# Shaping a minibinder for DNA polymerase III subunit chi

A tryptophan on one of the target's helices is the landmark of this site, with acidic side chains and proline-bearing loops nearby. The target is DNA polymerase III subunit chi from Haemophilus influenzae, and the binder is a 66-residue design with two helices. All structures and binding effects here are computed, not measured.

Target sequence: MAKTAQFYILTENCTLTVEEIACNLAASIWRSGKKVLISCESEAQALEIDERLWQRDPNEFVPHNLSGEATQYPTPIEISWLGKRNLQRRDLLINLQQEIPDFSHSFTQIIDFVPKDDALKTQARERYKQLRLQGWNLSTENVG

Starting binder: PTKEELEKEIEENIRELIRVRNKFAKLLARPGLGAKERKELKKELQAELRKIQAKLLKLIRALEAF

Backbone model:
């Protein structure tokens, strides 16, 4: 199966944050049967993602857990951060880290982002180049 | 269980999820909460939400078998 990486480019017209877009994508993807990992740069970012998912319309149920939480039933969406991740295998990585995580090679799909800020754009371009050199099939889509 | 029974059970658990969120929103809105007490309330909230989530996930997977 081909390894694909899609970069979402936040245009100047975009009113959504990367965190909001990541939550919307996870909410739409988990019903396809894919196990999703949202990989955050910090615990603070992971807690924001967690809170956003809990605050969504409960009629659009989105099961999720933070890495390290005790759960009797694994969820299709895990939220991790730098240095903190459960060992279970996942299918699709939503990357919010500044650098591509070392464990990314175990995934078949990656979603990444190109934020508006120039410094963050430069980091995203480096991630794109790294994934291209590793043989990922890359695509882009504008948001906004 | 029938498809209708599963759908009704899902609806009941969604209502319980809303009830739990509202309960803890009121508790967390109280003045004078310290950081430790707030942390413990958020932990209790997440534990209750996880139980409802686990039940909902089982029900949704059972419904998908129809």
């Amino acid at each position: 199966m081909a390894k694909t990486a899609q970069f979402y480019i936040l245009t100047e017209n975009c009113t959504l944050t990367v965190e909001e877009i990541a939550c919307n994508l996870a909410a739409s993807i988990w019903r396809s049967g894919k196990k999703v990992l949202i990989s955050c740069e910090s615990e603070a970012q992971a807690l924001e993602i967690d809170e956003r998912l809990w605050q969504r319309d409960p009629n659009e149920f989105v099961p999720h857990n933070l890495s390290g939480e005790a759960t009797q039933y694994p969820t299709p969406i895990e939220i991790s951060w730098l240095g903190k991740r459960n060992l279970q295998r996942r299918d699709l990585l939503i990357n919010l880290q500044q650098e591509i995580p070392d464990f990314s090679h175990s995934f078949t799909q990656i979603i990444d982002f190109v934020p508006k800020d120039d410094a963050l754009k430069t980091q995203a371009r480096e991630r794109y180049k790294q994934l291209r050199l590793q043989g990922w099939n890359l695509s882009t889509e504008n948001v906004g | 269980p029938t498809k209708e029974e599963l759908e009704k059970e899902i609806e009941e658990n969604i209502r319980e999820l809303i009830r739990v969120r509202n309960k803890f929103a009121k508790l967390l809105a109280r003045p004078g909460l310290g950081a430790k007490e707030r942390k413990e309330l958020k932990k209790e909230l997440q534990a209750e939400l996880r139980k409802i989530q686990a039940k909902l996930l089982k029900l949704i997977r059972a419904l998908e078998a129809f």

Binder helix 1 lies against target P58, while helix 2 runs past the landmark W54 and on to target F61 and Y73. Each mutant is built on and compared with the current lead, initially the starting binder.

## 1. N22K/Q53K/L57F

Upon N22K/Q53K/L57F, the complex is predicted to form less readily. In the lead, binder Q53 rests against target W54, F61 and P63 and hydrogen-bonds to the H64 backbone. Binder L57 meets target P63 and Y73, while N22 has no lasting partner. The mutant cannot be placed reliably, so its new contacts are unknown.

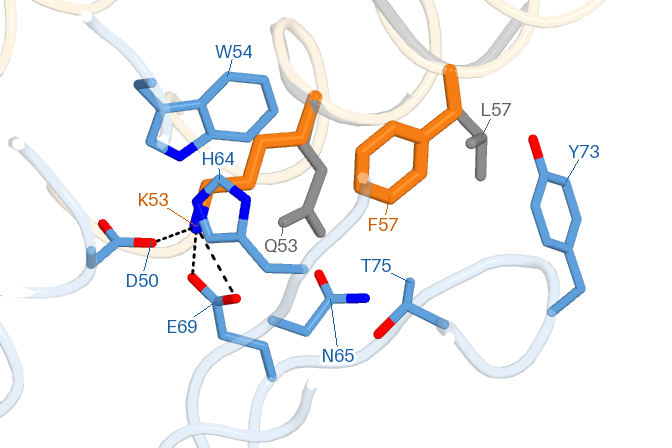
L57F and Q53K near target W54, H64 and Y73, with the old binder overlaid on the new pose, old side chains gray, new ones orange and target residues blue. Only one of the repeated predictions is pictured each time, with dashes for its possible hydrogen bonds; some don't hold up in repeat predictions, and the text doesn't count them.

## 2. A54M/L57M/K58L

Calculations indicate that A54M/L57M/K58L is neutral toward complex formation. On helix 2, M54 reaches target Y73 better than alanine does, M57 trades target P63 for T75, and L58 stays against Y73. The extra hydrophobic contact around this tyrosine apparently brings no net benefit, and the lead is unchanged.

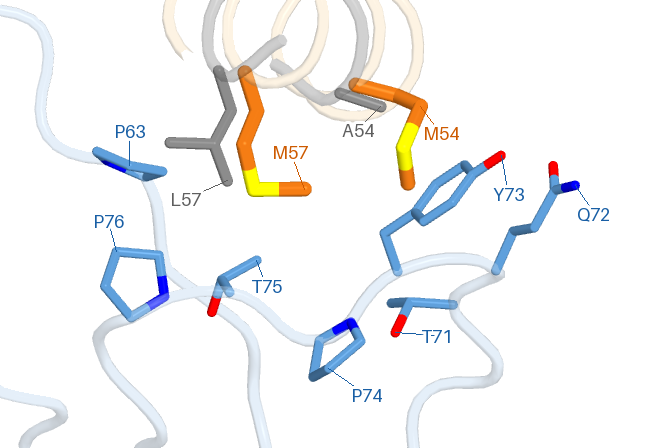
L57M and A54M beside target P63, Y73 and T75.

## 3. L49I/Q53K

If you make L49I/Q53K, predicted binding goes down sharply. Both original side chains lean on target W54, and the mutant has no dependable placement. Q53K has now appeared in two weaker mutants, suggesting that lysine cannot stand in for the neutral amide, although L49I may contribute.

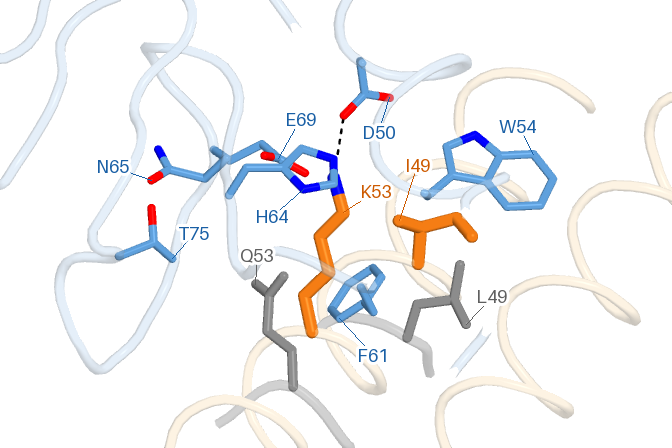
Q53K and L49I with target W54, F61 and H64.

## 4. I18L/R21Y/Q53Y

For I18L/R21Y/Q53Y, binding is expected to deteriorate greatly. In the lead, I18 and R21 on helix 1 lie against target P58, and R21 hydrogen-bonds to the target R56 backbone. With binder Q53 also replaced, both helices may lose backbone anchors, but the new arrangement is too uncertain to tell.

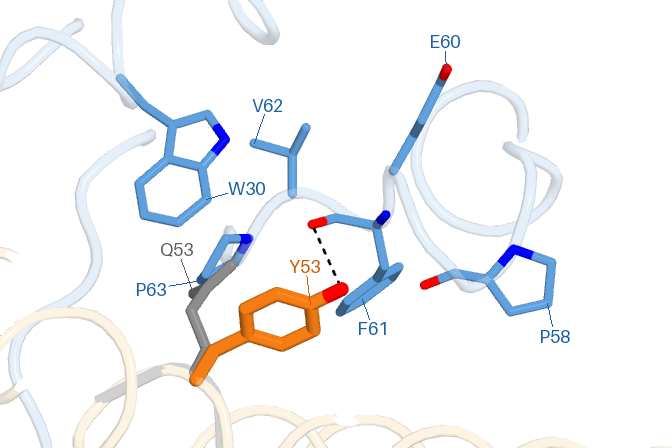
Q53Y near target W30, F61 and P63, with the old binder overlaid on the new pose.

## 5. K58W

The K58W mutant is modelled to engage the target about as strongly as the current lead. Lysine and tryptophan at this helix 2 position both touch target Y73. The larger ring seems to offer no advantage and is not kept.

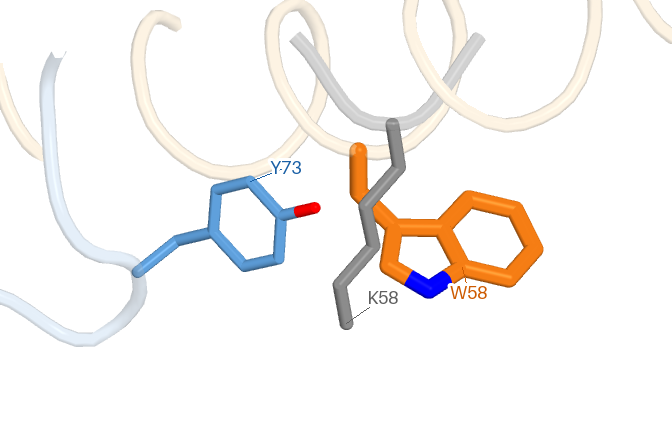
K58W beside target Y73.

## 6. Q53D/R61W

For Q53D/R61W, the predicted outcome is a loss of affinity. The edits remove binder R61, which hydrogen-bonds to target Y73, and swap binder Q53 for a shorter, acidic residue. Aspartate may be ill suited to reaching the target H64 backbone, though no reliable structure is available to check this.

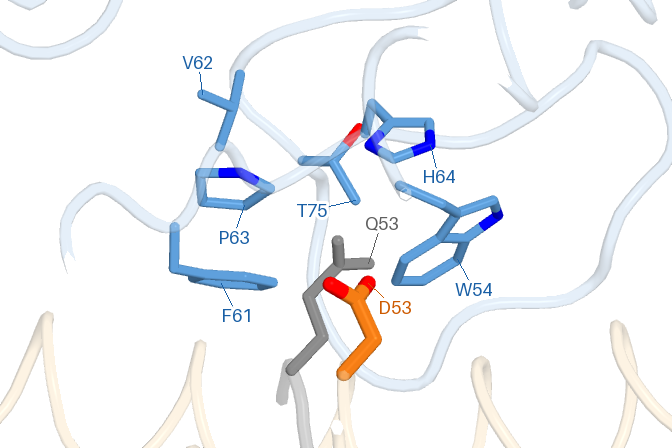
Q53D with target W54, F61, P63 and H64.

## 7. L56T

Upon L56T, the complex is predicted to form about as readily. Threonine keeps this helix 2 position in contact with target F61, and binder I14 and L17 now reach that ring too, perhaps compensating for the smaller side chain. The lead retains leucine.

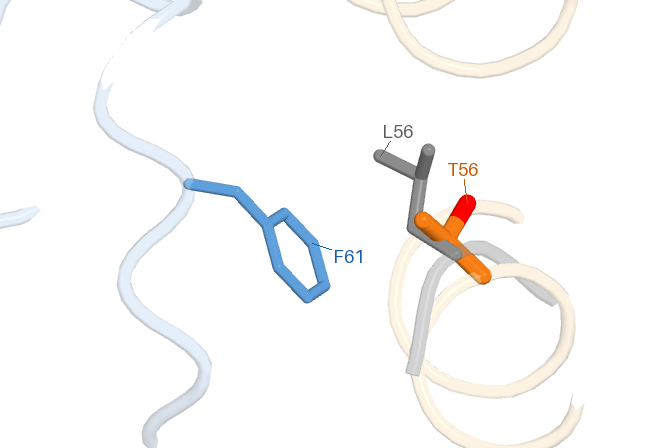
L56T beside target F61.

## 8. Q46R

Calculations indicate that Q46R strongly favors complex formation, and it becomes the current lead. Glutamine on helix 2 hydrogen-bonds to target D50, whereas arginine only grazes target L47, D50, W54, L66 and E69. Binder K42 gains a salt bridge to target E51. Arginine's own contacts hardly explain so large a gain; attraction between the added positive charge and this acidic patch is a plausible reason.

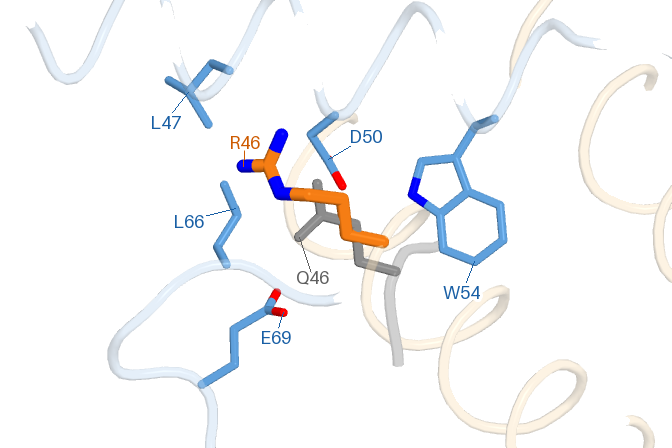
Q46R among target L47, D50, W54, L66 and E69.

## 9. R15Q/L57W/K58P

If you make R15Q/L57W/K58P, predicted binding goes up sharply, and all three edits carry forward. In the preceding lead, binder L57 touches only target P63. W57 spreads across target W30, P63, Y73, T75 and P76 and hydrogen-bonds to the P74 backbone. Binder P58 rests against target Y73, while binder Q15 has no stable contact.

Tryptophan's indole offers a broad face for aromatic and proline rings, plus an NH for a backbone carbonyl. That makes W57 a plausible contributor, but this mutant does not separate the edits.

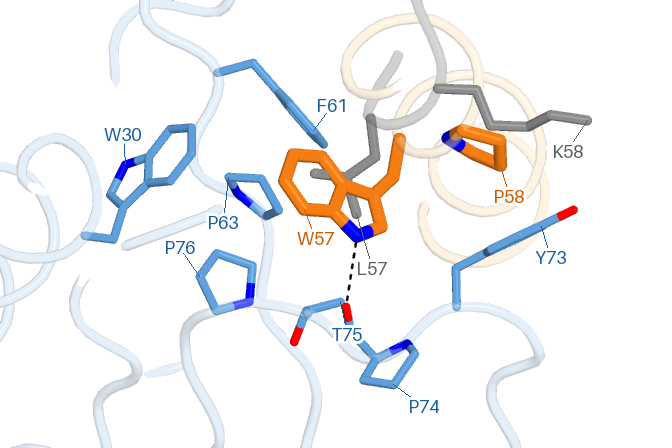
L57W and K58P with target W30, P63, Y73, P74 and P76.

## 10. R21M/P58K

For R21M/P58K, binding is expected to deteriorate greatly. Binder M21 touches target W54 and P58 but cannot make arginine's hydrogen bonds to the W54 and R56 backbone. Binder K58 still meets target Y73. The lost bonds may explain the drop, although removing the binder's proline could also matter.

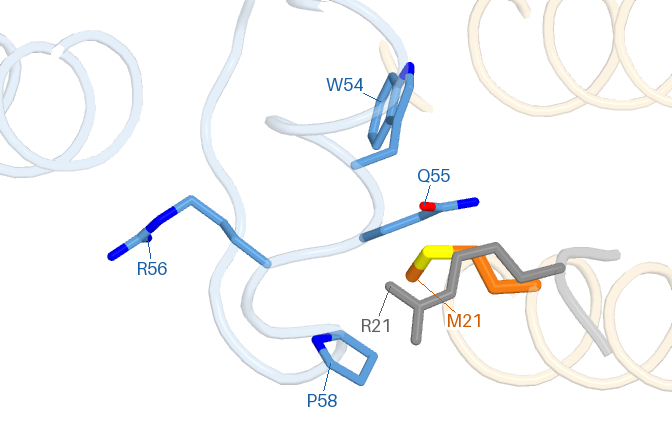
R21M beside target W54, Q55, R56 and P58.

## 11. I14Y/R21L/W57F

The I14Y/R21L/W57F mutant is modelled to engage the target far less strongly than the current lead. Binder Y14 adds hydrogen bonds to the backbone of target N59 and F61, but L21 loses those made by arginine. Binder F57 keeps target W30, P63 and P76 while giving up Y73, T75 and the bond to P74. The gains apparently fail to offset the losses.

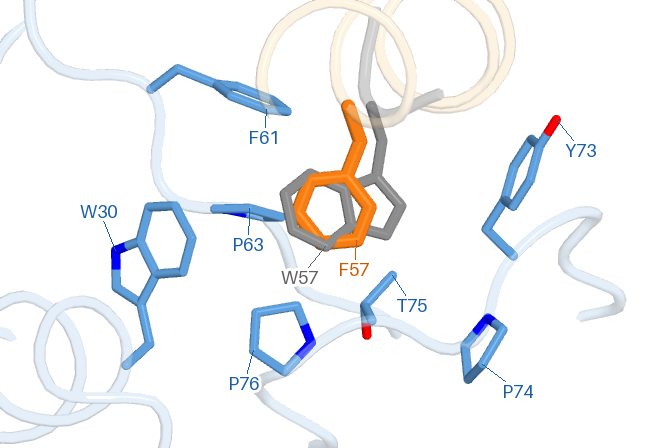
W57F among target W30, F61, P63, P74 and P76.

## 12. Q53F/P58W/R61L

For Q53F/P58W/R61L, the prediction is a large loss of affinity. Binder F53 still contacts target W54 and F61 but lacks the hydrogen bond to the H64 backbone. Binder W58 and L61 both lie against target Y73. One reading is that nonpolar contact cannot replace the polar link at position 53.

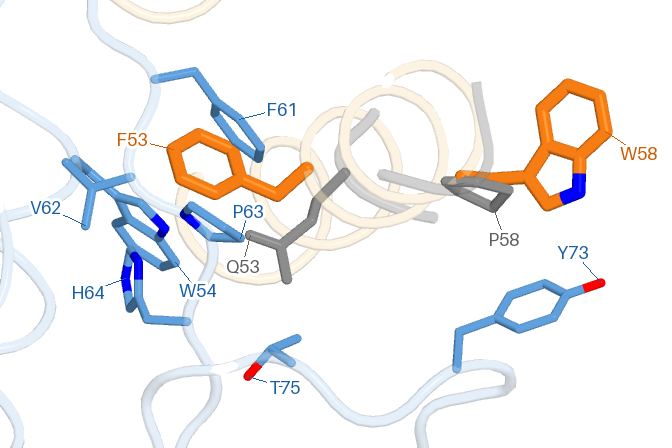
Q53F and P58W with target W54, F61, H64 and Y73.

## 13. W57P

Upon W57P, the complex is predicted to form far less readily. Proline merely brushes target Y73 and P74, and the binder shifts, pulling its I14 and I18 away from target P58. This single edit shows that position 57 matters, probably through the lost indole contacts and perhaps through proline's disruption of the helix.

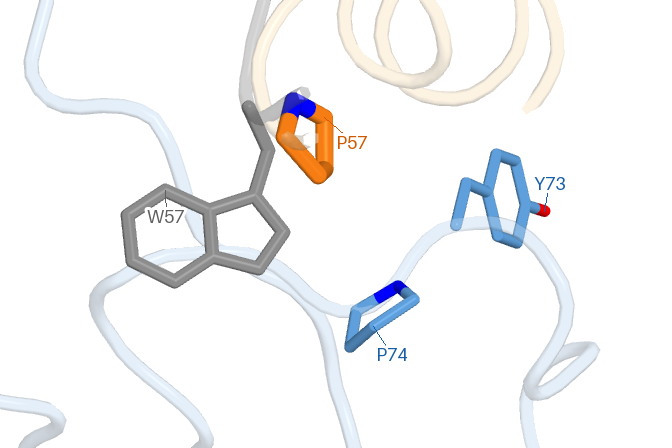
W57P near target Y73 and P74, with the old binder overlaid on the new pose.

## 14. L45R

Calculations indicate that L45R is neutral toward complex formation. Leucine here on helix 2 has no regular partner, while arginine forms a salt bridge with target E51. Meanwhile, binder R46 leaves target L47 and binder W57 leaves target T75, which may cancel the benefit. The lead is unchanged.

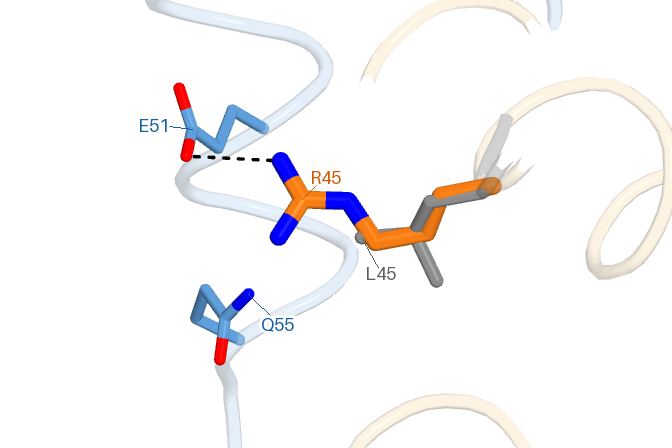
L45R beside target E51 and Q55.

## 15. L17I/L45R

If you make L17I/L45R, predicted binding goes up slightly, and this mutant becomes the current lead. Binder R45 again pairs with target E51, and I17 on helix 1 touches target F61 as leucine does. Since L45R alone is neutral, L17I or the combination seems responsible, though the contacts do not show why.

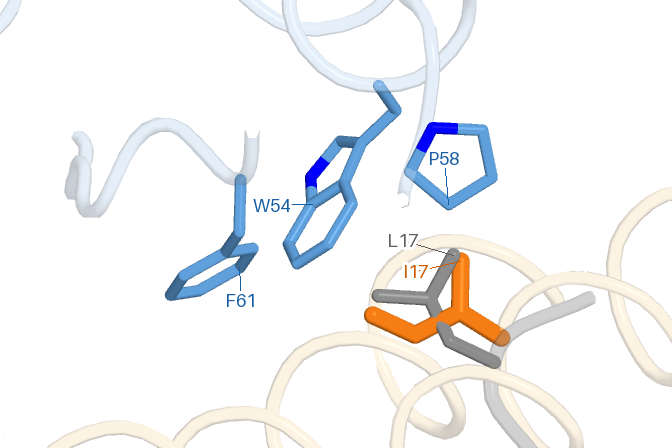
L17I near target W54, P58 and F61.

## 16. G34S/L59A/R61L

For G34S/L59A/R61L, binding is expected to stay about the same. Binder positions 34, in the loop, and 59, on helix 2, have no lasting target contact before or after. Binder L61 meets target Y73 more fully than arginine does, to no evident advantage, so these edits are left behind.

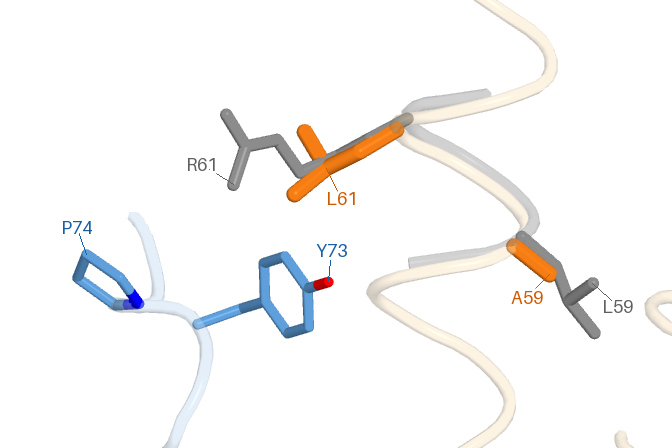
R61L and L59A with target Y73 and P74.

## 17. L49V/Q53I

The L49V/Q53I mutant is modelled to engage the target far less strongly than the current lead. Binder V49 still touches target W54. Binder I53 keeps only target F61, losing W54 and the hydrogen bonds to H64 and N65, and binder K42 loses its salt bridge. The missing amide is again a likely cause, although Q53 is never edited alone.

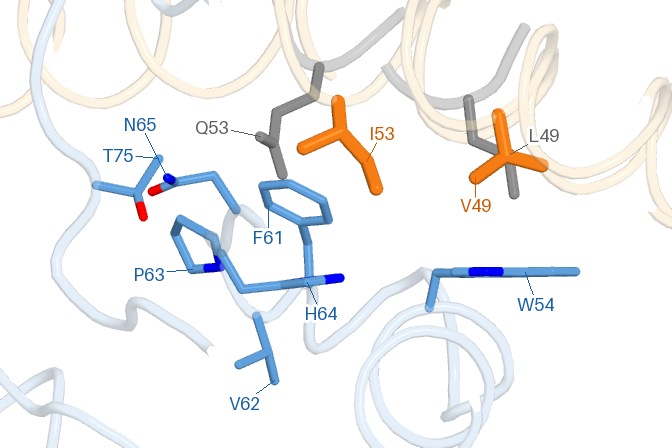
Q53I and L49V with target W54, F61, H64 and N65.

## What this target wants

The best design overall is mutant 15, which carries R15Q/L17I/L45R/Q46R/L57W/K58P and is predicted to bind far better than the start.

Final binder: PTKEELEKEIEENIQEIIRVRNKFAKLLARPGLGAKERKELKKERRAELRKIQAKLWPLIRALEAF

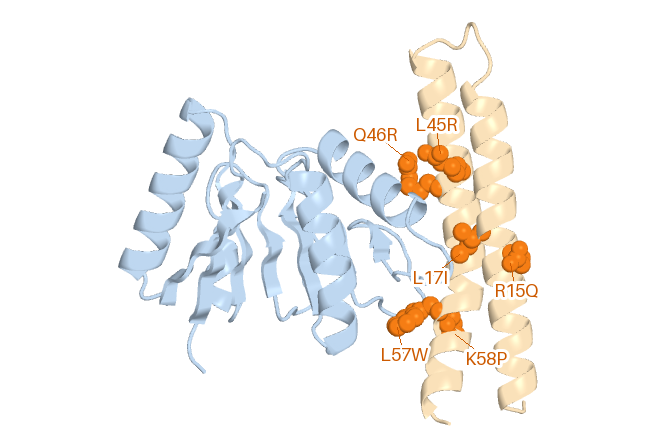
The final complex, with the target pale blue, the binder pale orange and side chains that differ from the start as orange spheres.

The predictions favor side chains that combine close packing with a hydrogen bond to the target's backbone: arginine at binder position 21, glutamine at 53 and tryptophan at 57. They also favor positive charge facing target D50, E51 and E69, most clearly binder R46, accompanied by K42, R45 and R50.

Aliphatic side chains complete the modelled interface. Binder I14 and I18 cover target P58, binder I17, L56 and I60 surround target F61, and binder L49 meets target W54. Position 56 tolerates threonine, and extra hydrophobic contact with target Y73 from binder positions 54, 58 or 61 shows no clear benefit by itself.

The predictions argue against proline at 57 and, on the evidence of combined edits, against replacing R21 or Q53 or trading W57 for phenylalanine.